The target was an FMN-binding domain protein from Fusobacteriaceae. Its site comprised a helical face running from M73 to T85, the acidic loop that follows it through G94, and a neighbouring strand.

Target sequence: MRKIDKIRRLGVVLFICSGIFTGFYEMATVLPEFKGKGQGFSGEVSVKVSMSGDEIKNIMVTSHGDTPEIAQMAIDNIIPEIIITQSIEVDDIGGATYTSRGIKEAVGNAIEKSKLL

Starting nanobody: QVQLQESGGGLVQAGGSLRLSCKASGIILSTYTTTWYRQAPGKERELVALINKHGRSGTVDSVKGRFTISRDNVQNTVYLEMNNLKPEDTAVYYCNALLPSVYQQYWGQGTQVTVSS

This is the structural model for those sequences.
């Protein structure tokens, strides 16, 4: 990534004039993001899910109403497992059961939205 | 007394293959989420591959298509098959077993993988 950016800086003026490399270094793909919501312990859990086709690429928990330590325990374990297995069929984390369910519901909600578009 | 015993590490040339084993005693891995982590010198420990009790599994993108995780319930062992190894795969590899319902974890001692160019 940094090597591409370095080439971009020196060659951008030359590439624009000559047409070399201008399209490739500027073509960072922005993945579609889908918002989803679910019910946590003390409030709503909101997520943004980045998708590449049907593949889940990233999940960001954007808000929750739960205790930070409990929410982080669920986030640190649930999110990687969903991405790696490509499934919301993952077990709740003991001590963070409601947050775990809220995350899974929110991700499922976001994935459903991705299929409607 | 719970123990996770990693084995199968070693020195291998780039392009080579290794199979890591994580053999458990004192717990039954098929009821746990088993995760392979790795830690390269000067880097934080990172997740590599995971298999949950439902049999869903996968790897992180950086090793997708090269690494495969599997579980042998008779031998109570989880494997990490590593193919087309690269120097950047050099790390200590750790096995982790998580019982999600009570958030209880066990760690192995690690096995060194060194990939020479």
């Amino acid at each position: 990534m940094r090597k591409i950016d370095k080439i971009r800086r020196l060659g951008v003026v030359l590439f624009i004039c000559s047409g070399i490399f201008t399209g490739f270094y500027e073509m960072a793909t922005v993945l579609p993001e889908f918002k989803g919501k679910g019910q946590g312990f003390s409030g709503e859990v909101s997520v943004k899910v980045s998708m590449s086709g049907d593949e889940i690429k990233n999940i960001m928990v954007t808000s929750h109403g739960d205790t930070p330590e409990i929410a982080q325990m669920a986030i640190d374990n649930i999110i990687p497992e969903i991405i790696i297995t490509q499934s919301i069929e993952v077990d709740d984390i003991g001590g963070a059961t409601y947050t775990s369910r809220g995350i899974k519901e929110a991700v499922g909600n976001a994935i459903e939205k991705s299929k409607l578009l | 007394q719970v123990q996770l015993q990693e084995s199968g590490g070693g020195l291998v040339q780039a392009g080579g293959s290794l199979r890591l084993s994580c053999k458990a005693s004192g717990i039954i891995l098929s009821t746990y989420t088993t995760t392979w982590y790795r830690q390269a010198p000067g880097k934080e420990r990172e997740l590599v591959a995971l298999i949950n009790k439902h049999g869903r599994s996968g790897t992180v993108d950086s090793v997708k298509g090269r690494f495969t995780i599997s579980r042998d319930n008779v031998q109570n062992t989880v494997y990490l098959e590593m193919n087309n190894l690269k120097p950047e795969d050099t790390a200590v590899y750790y096995c982790n077993a998580l019982l999600p319902s009570v958030y209880q974890q066990y760690w192995g001692q690690g096995t060194q993988v060194t990939v020479s160019s």

All structures and binding outcomes here were computed, and none was measured experimentally. Numbering is sequential along each chain and follows no antibody scheme.

At the start, the binder's CDR2 lay against target E81 and the stretch from I84 to D91, while CDR3 reached M73, N77 and the end of the loop. Each variant was built on the baseline, the best design so far, and its substitutions were discarded unless it took over that role. Substitutions always refer to the binder.

The first variant combined T33F in CDR1, L50F and G58H in CDR2, and P100V in CDR3. T33 had grazed target E81, L50 had packed against it, and G58 had brushed I84. P100 had rested on target D91, with a main-chain hydrogen bond to G94. Versus the baseline, the variant was predicted to bind far worse. No reliable pose emerged, perhaps because the new rings crowded the helix.

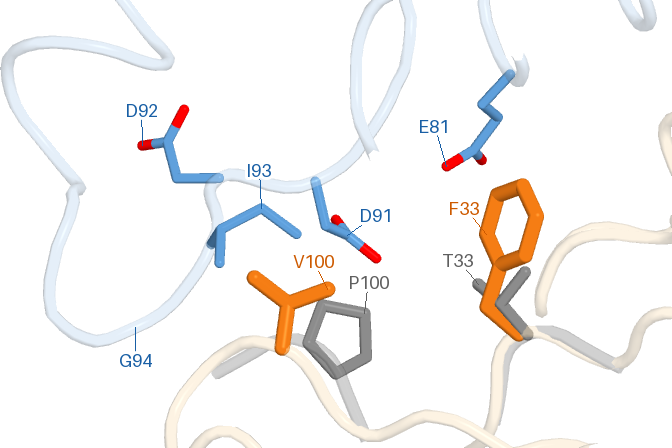
P100V and T33F overlaid on the baseline pose near E81 and D91–G94, with old side chains gray, new ones orange and target residues blue. Each close-up shows one of several predicted models, with close polar atoms joined by dashes; some don't hold up in repeat predictions, and the text doesn't count them.

Next came K53Y, R56N, P100L and Y103L. K53 and R56 had formed salt bridges with target D91 and E89, P100 had touched D91, and Y103 had packed on M73 and I93 while hydrogen-bonding to N77. Predicted binding was severely impaired. Y53 and N56 offered hydrogen bonds in place of the salt bridges, L100 reached N77 and I93, and L103 lost the bond to N77. Removing positive charge beside an acidic loop may have outweighed the added packing.

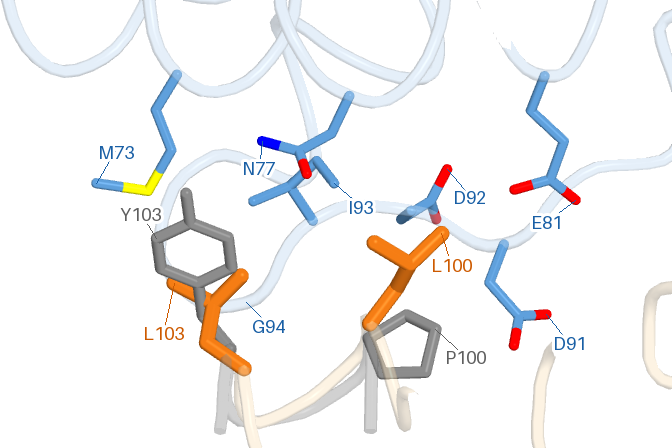
P100L and Y103L near target M73, N77 and D91–G94.

N52Y, H54K, L98A and S101Q were tested together. N52 and H54 had hydrogen-bonded to target E81 and D91, while in CDR3, L98 had skimmed N77 and S101 had skimmed D92 and G94. This variant was modelled as binding much more loosely. Its placement was uncertain, leaving the loss of those hydrogen bonds as only a possible cause.

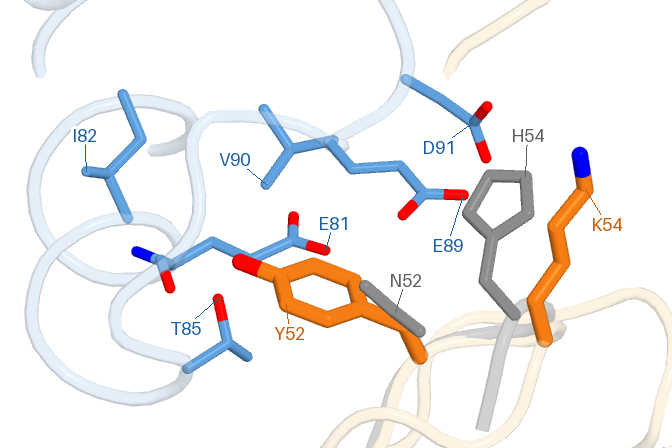
N52Y and H54K overlaid on the baseline pose near target E81, E89 and D91.

L50Y and G58T altered the residues beside target E81 and I84, respectively. Computed affinity fell steeply. The binder adopted another pose, in which Y50 hydrogen-bonded to E81 and packed on I84, while T58 made no lasting contact. The larger side chains probably did not fit the original arrangement.

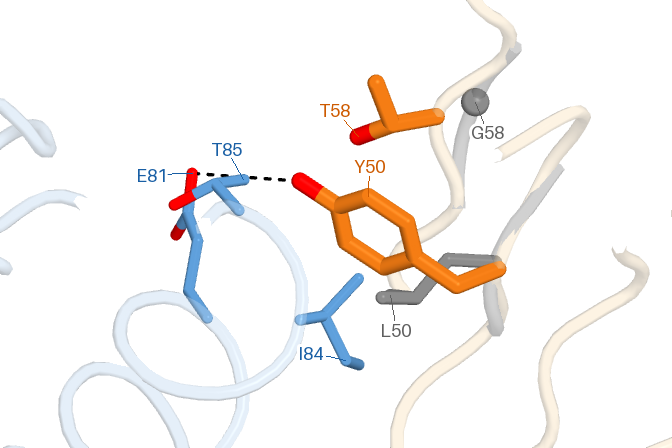
L50Y and G58T near target E81, I84 and T85, with the old binder overlaid on the new pose.

L50I rearranged the side chain lying on target E81, and Q105H changed a CDR3 residue with no steady contact. There was reason to expect stronger binding, and the variant became the baseline. I50 spread across target E81, I84 and T85, while binder H54 and V60 gained packing on D91 and I84. Isoleucine, which branches nearer the backbone, seemed to fit the helix better, although the contribution of H105, still out of contact, was not tested separately.

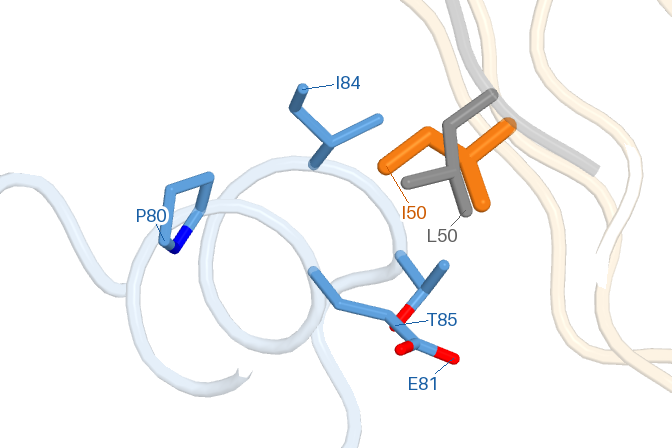
L50I beside target P80, E81, I84 and T85.

K53V and P100M replaced residues that both packed on target D91, K53 also through a salt bridge. Against the new baseline, predicted binding was far worse. M100 added contact with I93, but V53 scarcely reached D91, and binder H54 and R56 lost packing on the loop. Valine can neither pair with a carboxylate nor hydrogen-bond to it, which may have loosened CDR2.

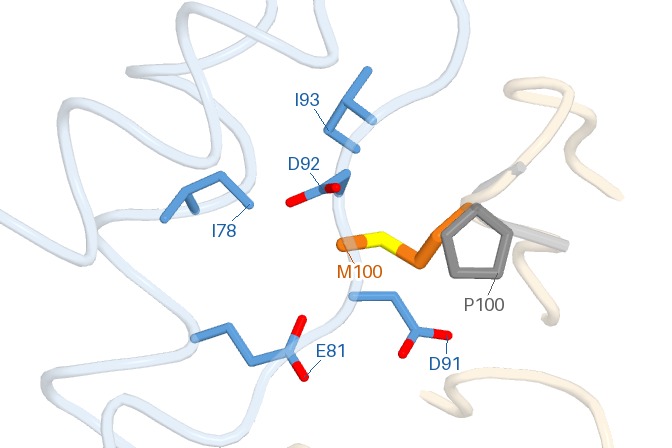
P100M near target E81, D91 and I93.

G58W and P100N changed the glycine skirting target I84 and T85 and the proline on D91. Modelled binding was greatly impaired, and no dependable pose was found. Tryptophan plausibly needed more room than the glycine position offered.

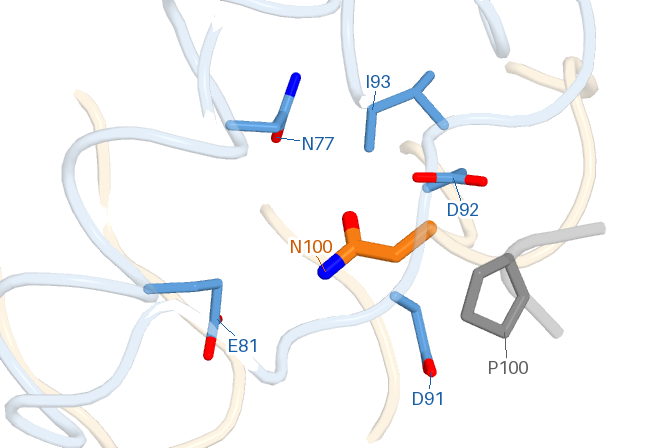
P100N near target N77, E81 and D91–I93.

S57A and T59I acted on CDR2 residues that only brushed target I84, and for S57 also T85. The variant was predicted to bind more loosely. Both replacements remained peripheral, and binder H54 lost its packing on E89. The contacts offered little explanation.

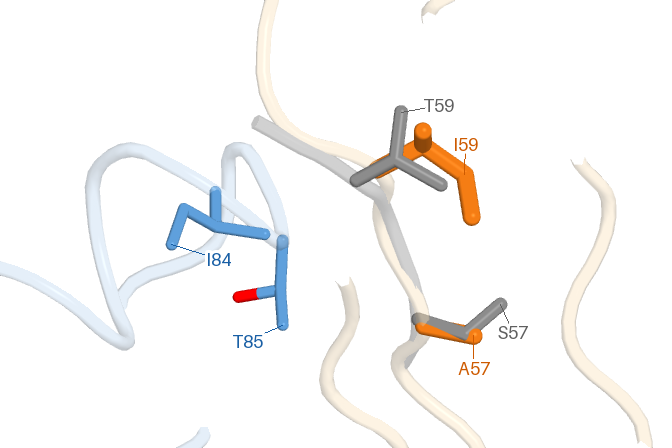
S57A and T59I beside target I84 and T85.

T33A trimmed a residue grazing target E81 and D91, while I50L restored leucine against E81, I84 and T85. Expected affinity dropped sharply. The pose shifted: A33 lost contact, and L50 exchanged T85 for P80. New contacts formed elsewhere, but binder N52 lost a hydrogen bond to the E89 backbone, and K53 and H54 lost packing. Either substitution could have unseated CDR2.

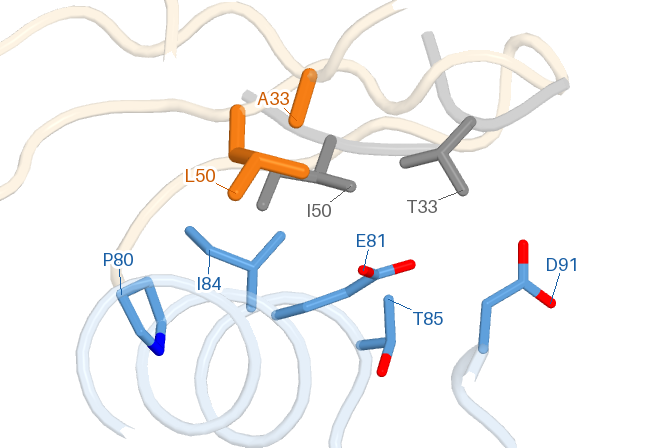
I50L and T33A near target P80, E81, I84, T85 and D91.

R56K and S57H followed. R56 had lain along target T85, S87 and E89, forming a salt bridge with the last, and S57 had lightly touched I84 and T85. The model pointed to stronger binding, so both were carried forward. K56 preserved the packing and salt bridge, H57 stayed at the margin, and binder H54 came off E89. Lysine evidently served the same role as arginine, but the contacts did not account for the gain.

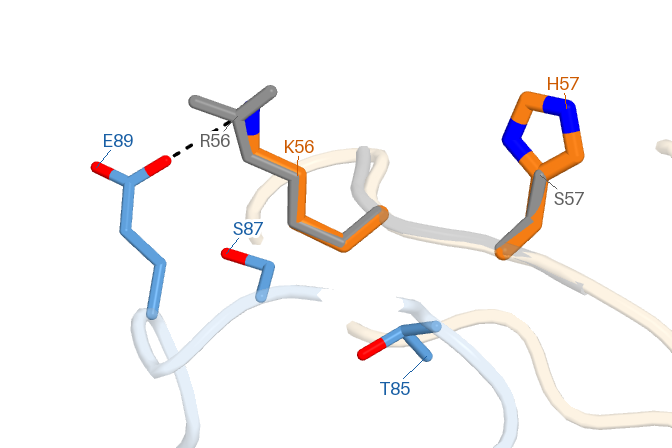
R56K and S57H near target T85, S87 and E89.

N52K and L98N replaced the asparagine bonded to target E81 and the E89 backbone, and the leucine at the edge of N77. Relative to the baseline, predicted binding was much worse. No trustworthy pose resulted. Lysine might suit this acidic surface in charge, yet be too long to reproduce asparagine's hydrogen bonds.

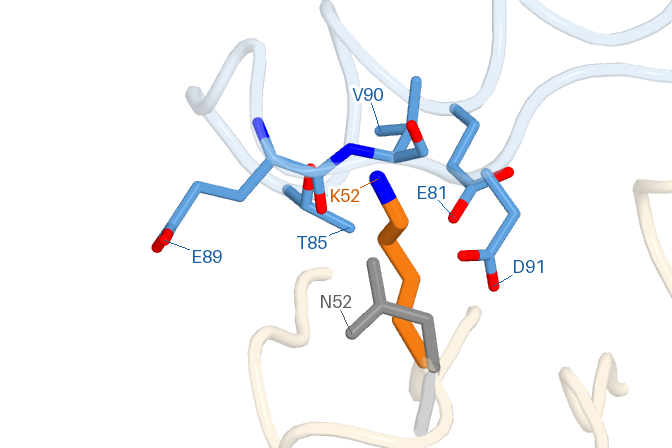
N52K overlaid on the baseline pose near target E81, E89 and D91.

I50F and P100K changed the isoleucine on target E81, I84 and T85 and the proline on D91. Computed binding was heavily impaired. K100 formed a salt bridge with E81 and a hydrogen bond to the D91 backbone, and F50 kept the same partners. However, binder N52 lost its bond to E89, and K53 and K56 lost packing. The ring may have pushed CDR2 outward, masking any benefit from the lysine.

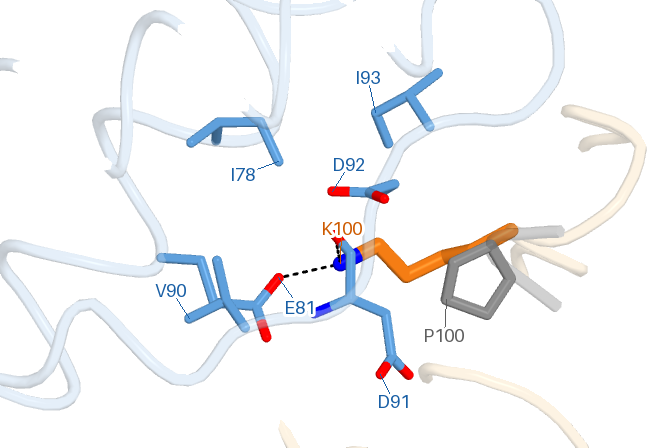
P100K near target E81 and V90–I93.

K56N and Y103T replaced the salt-bridge partner of target E89 and the tyrosine against M73, N77 and I93. Looser binding was predicted. N56 hydrogen-bonded to E89, while T103 gave up N77 and bonded to the G94 backbone. As with R56N, neutral hydrogen bonds may have been a poor exchange for a charge pair.

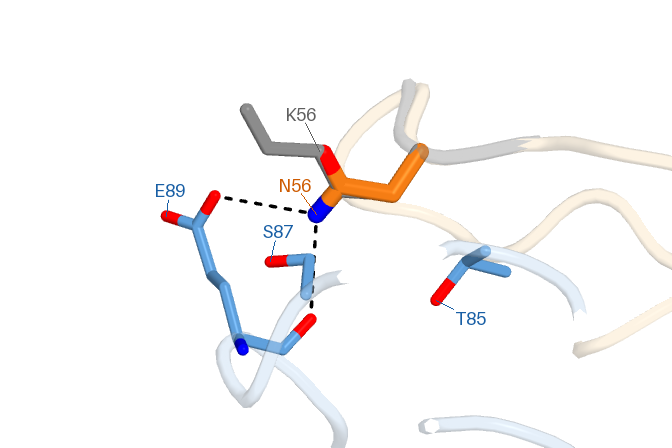
K56N beside target T85, S87 and E89.

I50L, N52T, H57A and P100K were then combined. I50 and H57 had met target I84 and T85, I50 and N52 had engaged E81, N52 had also bonded to E89, and P100 had touched D91. Modelled affinity fell. K100 again paired with E81, but L50 and A57 missed T85, T52 lacked asparagine's hydrogen bonds, and binder K53 and K56 lost packing. A weakened CDR2 probably cost more than the lysine supplied.

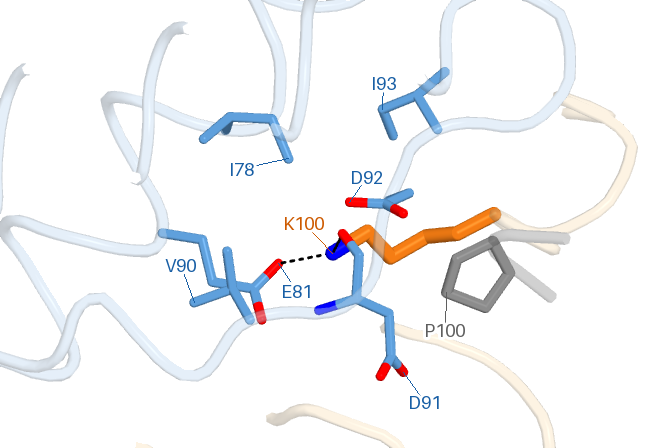
P100K with target E81, D91 and I93.

Another variant joined L29F, K53S, P100K and Y103N. L29, in CDR1, had made no steady contact, K53 and P100 had engaged target D91, and Y103 had covered M73, N77 and I93. Binding was expected to be stronger, and this became the baseline. K100 paired with E81, hydrogen-bonded to N77 and the backbones of D91 and G94, and packed along the loop. S53 hydrogen-bonded to D91, binder H54 gained packing on E89 and V90, N103 retained only I93, and F29 stayed clear of the target. The smaller residues may have let the lysine settle while I50 and N52 held CDR2, though no single substitution could be credited.

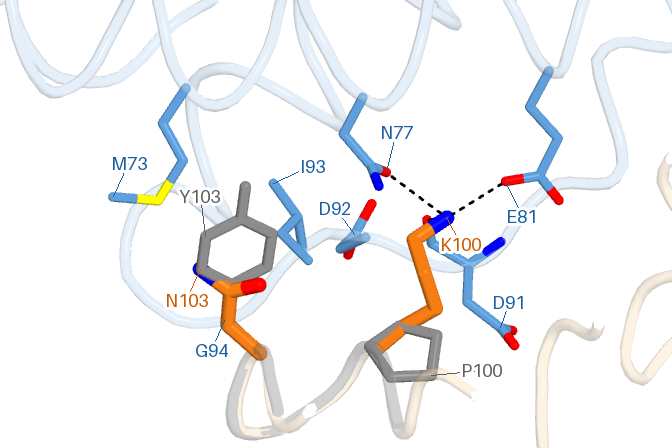
P100K and Y103N near target M73, N77, E81 and D91–G94.

G58R and L98G changed residues in light contact with target I84 and T85, and with N77 and I93, respectively. Versus the baseline, the pair was predicted to bind far worse, with no convincing pose. Arginine may have crowded the helix, or losing leucine may have left CDR3 unsupported.

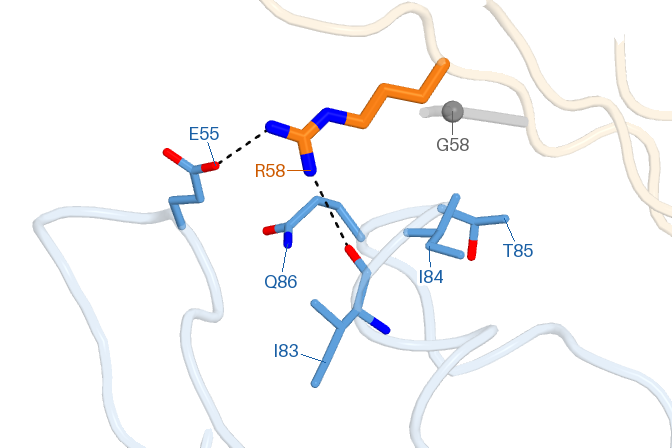
G58R near target E55, I84 and T85.

N52G removed the side chain bonded to target E81 and E89, and was paired with G58R beside I84 and T85. Predicted binding was badly impaired. The binder again could not be placed reliably, consistent with lost hydrogen bonds, added bulk, or both.

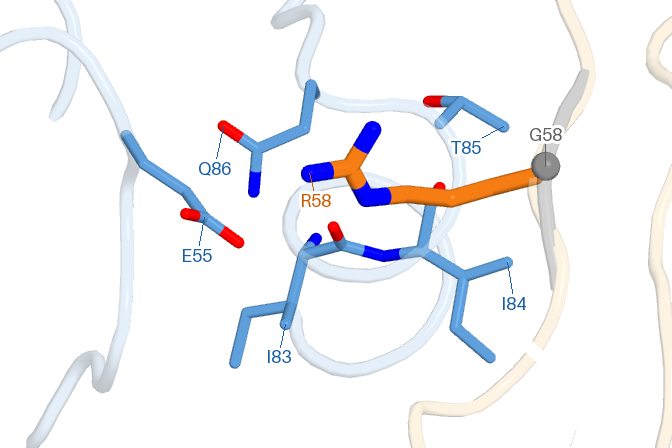
G58R overlaid on the baseline pose near target E55, I84 and T85.

The best design overall carried L29F, L50I, K53S, R56K, S57H, P100K, Y103N and Q105H. Its predicted binding was far better than that of the starting nanobody, and its interface was modelled with confidence.

Final sequence: QVQLQESGGGLVQAGGSLRLSCKASGIIFSTYTTTWYRQAPGKERELVAIINSHGKHGTVDSVKGRFTISRDNVQNTVYLEMNNLKPEDTAVYYCNALLKSVNQHYWGQGTQVTVSS

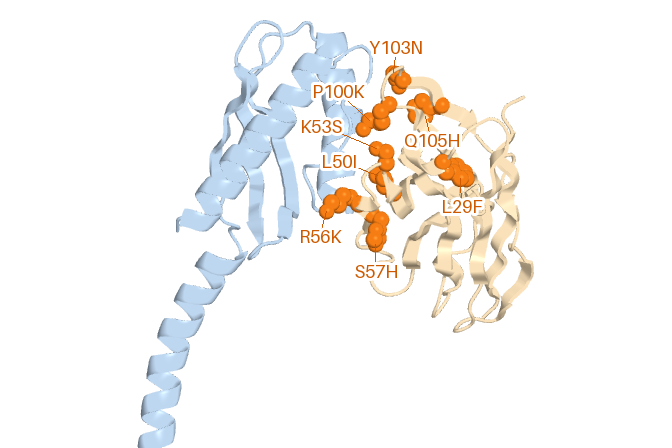
The final complex, with the target pale blue, the binder pale orange and side chains that differ from the start as orange spheres.

Against this target, the predictions favored compact nonpolar packing on the helix and well-placed hydrogen-bond donors and positive charges along its acidic residues. Binder I50 covered target E81, I84 and T85, with framework L47 and V60 also on I84. N52 linked E81 to the E89 backbone, and S53 and H54 bonded to D91. Position 56 favored a positive side chain facing E89, and framework K64 paired with target E55. Lysine at 100 connected N77, E81 and the loop, but improved the prediction only in a variant that kept I50 and N52 and had smaller residues at 53 and 103.

The predictions argued against aromatic residues at 50, any side chain at G58, replacing N52 and shrinking L98. Because these substitutions always came with others, they are patterns across variants and not isolated effects.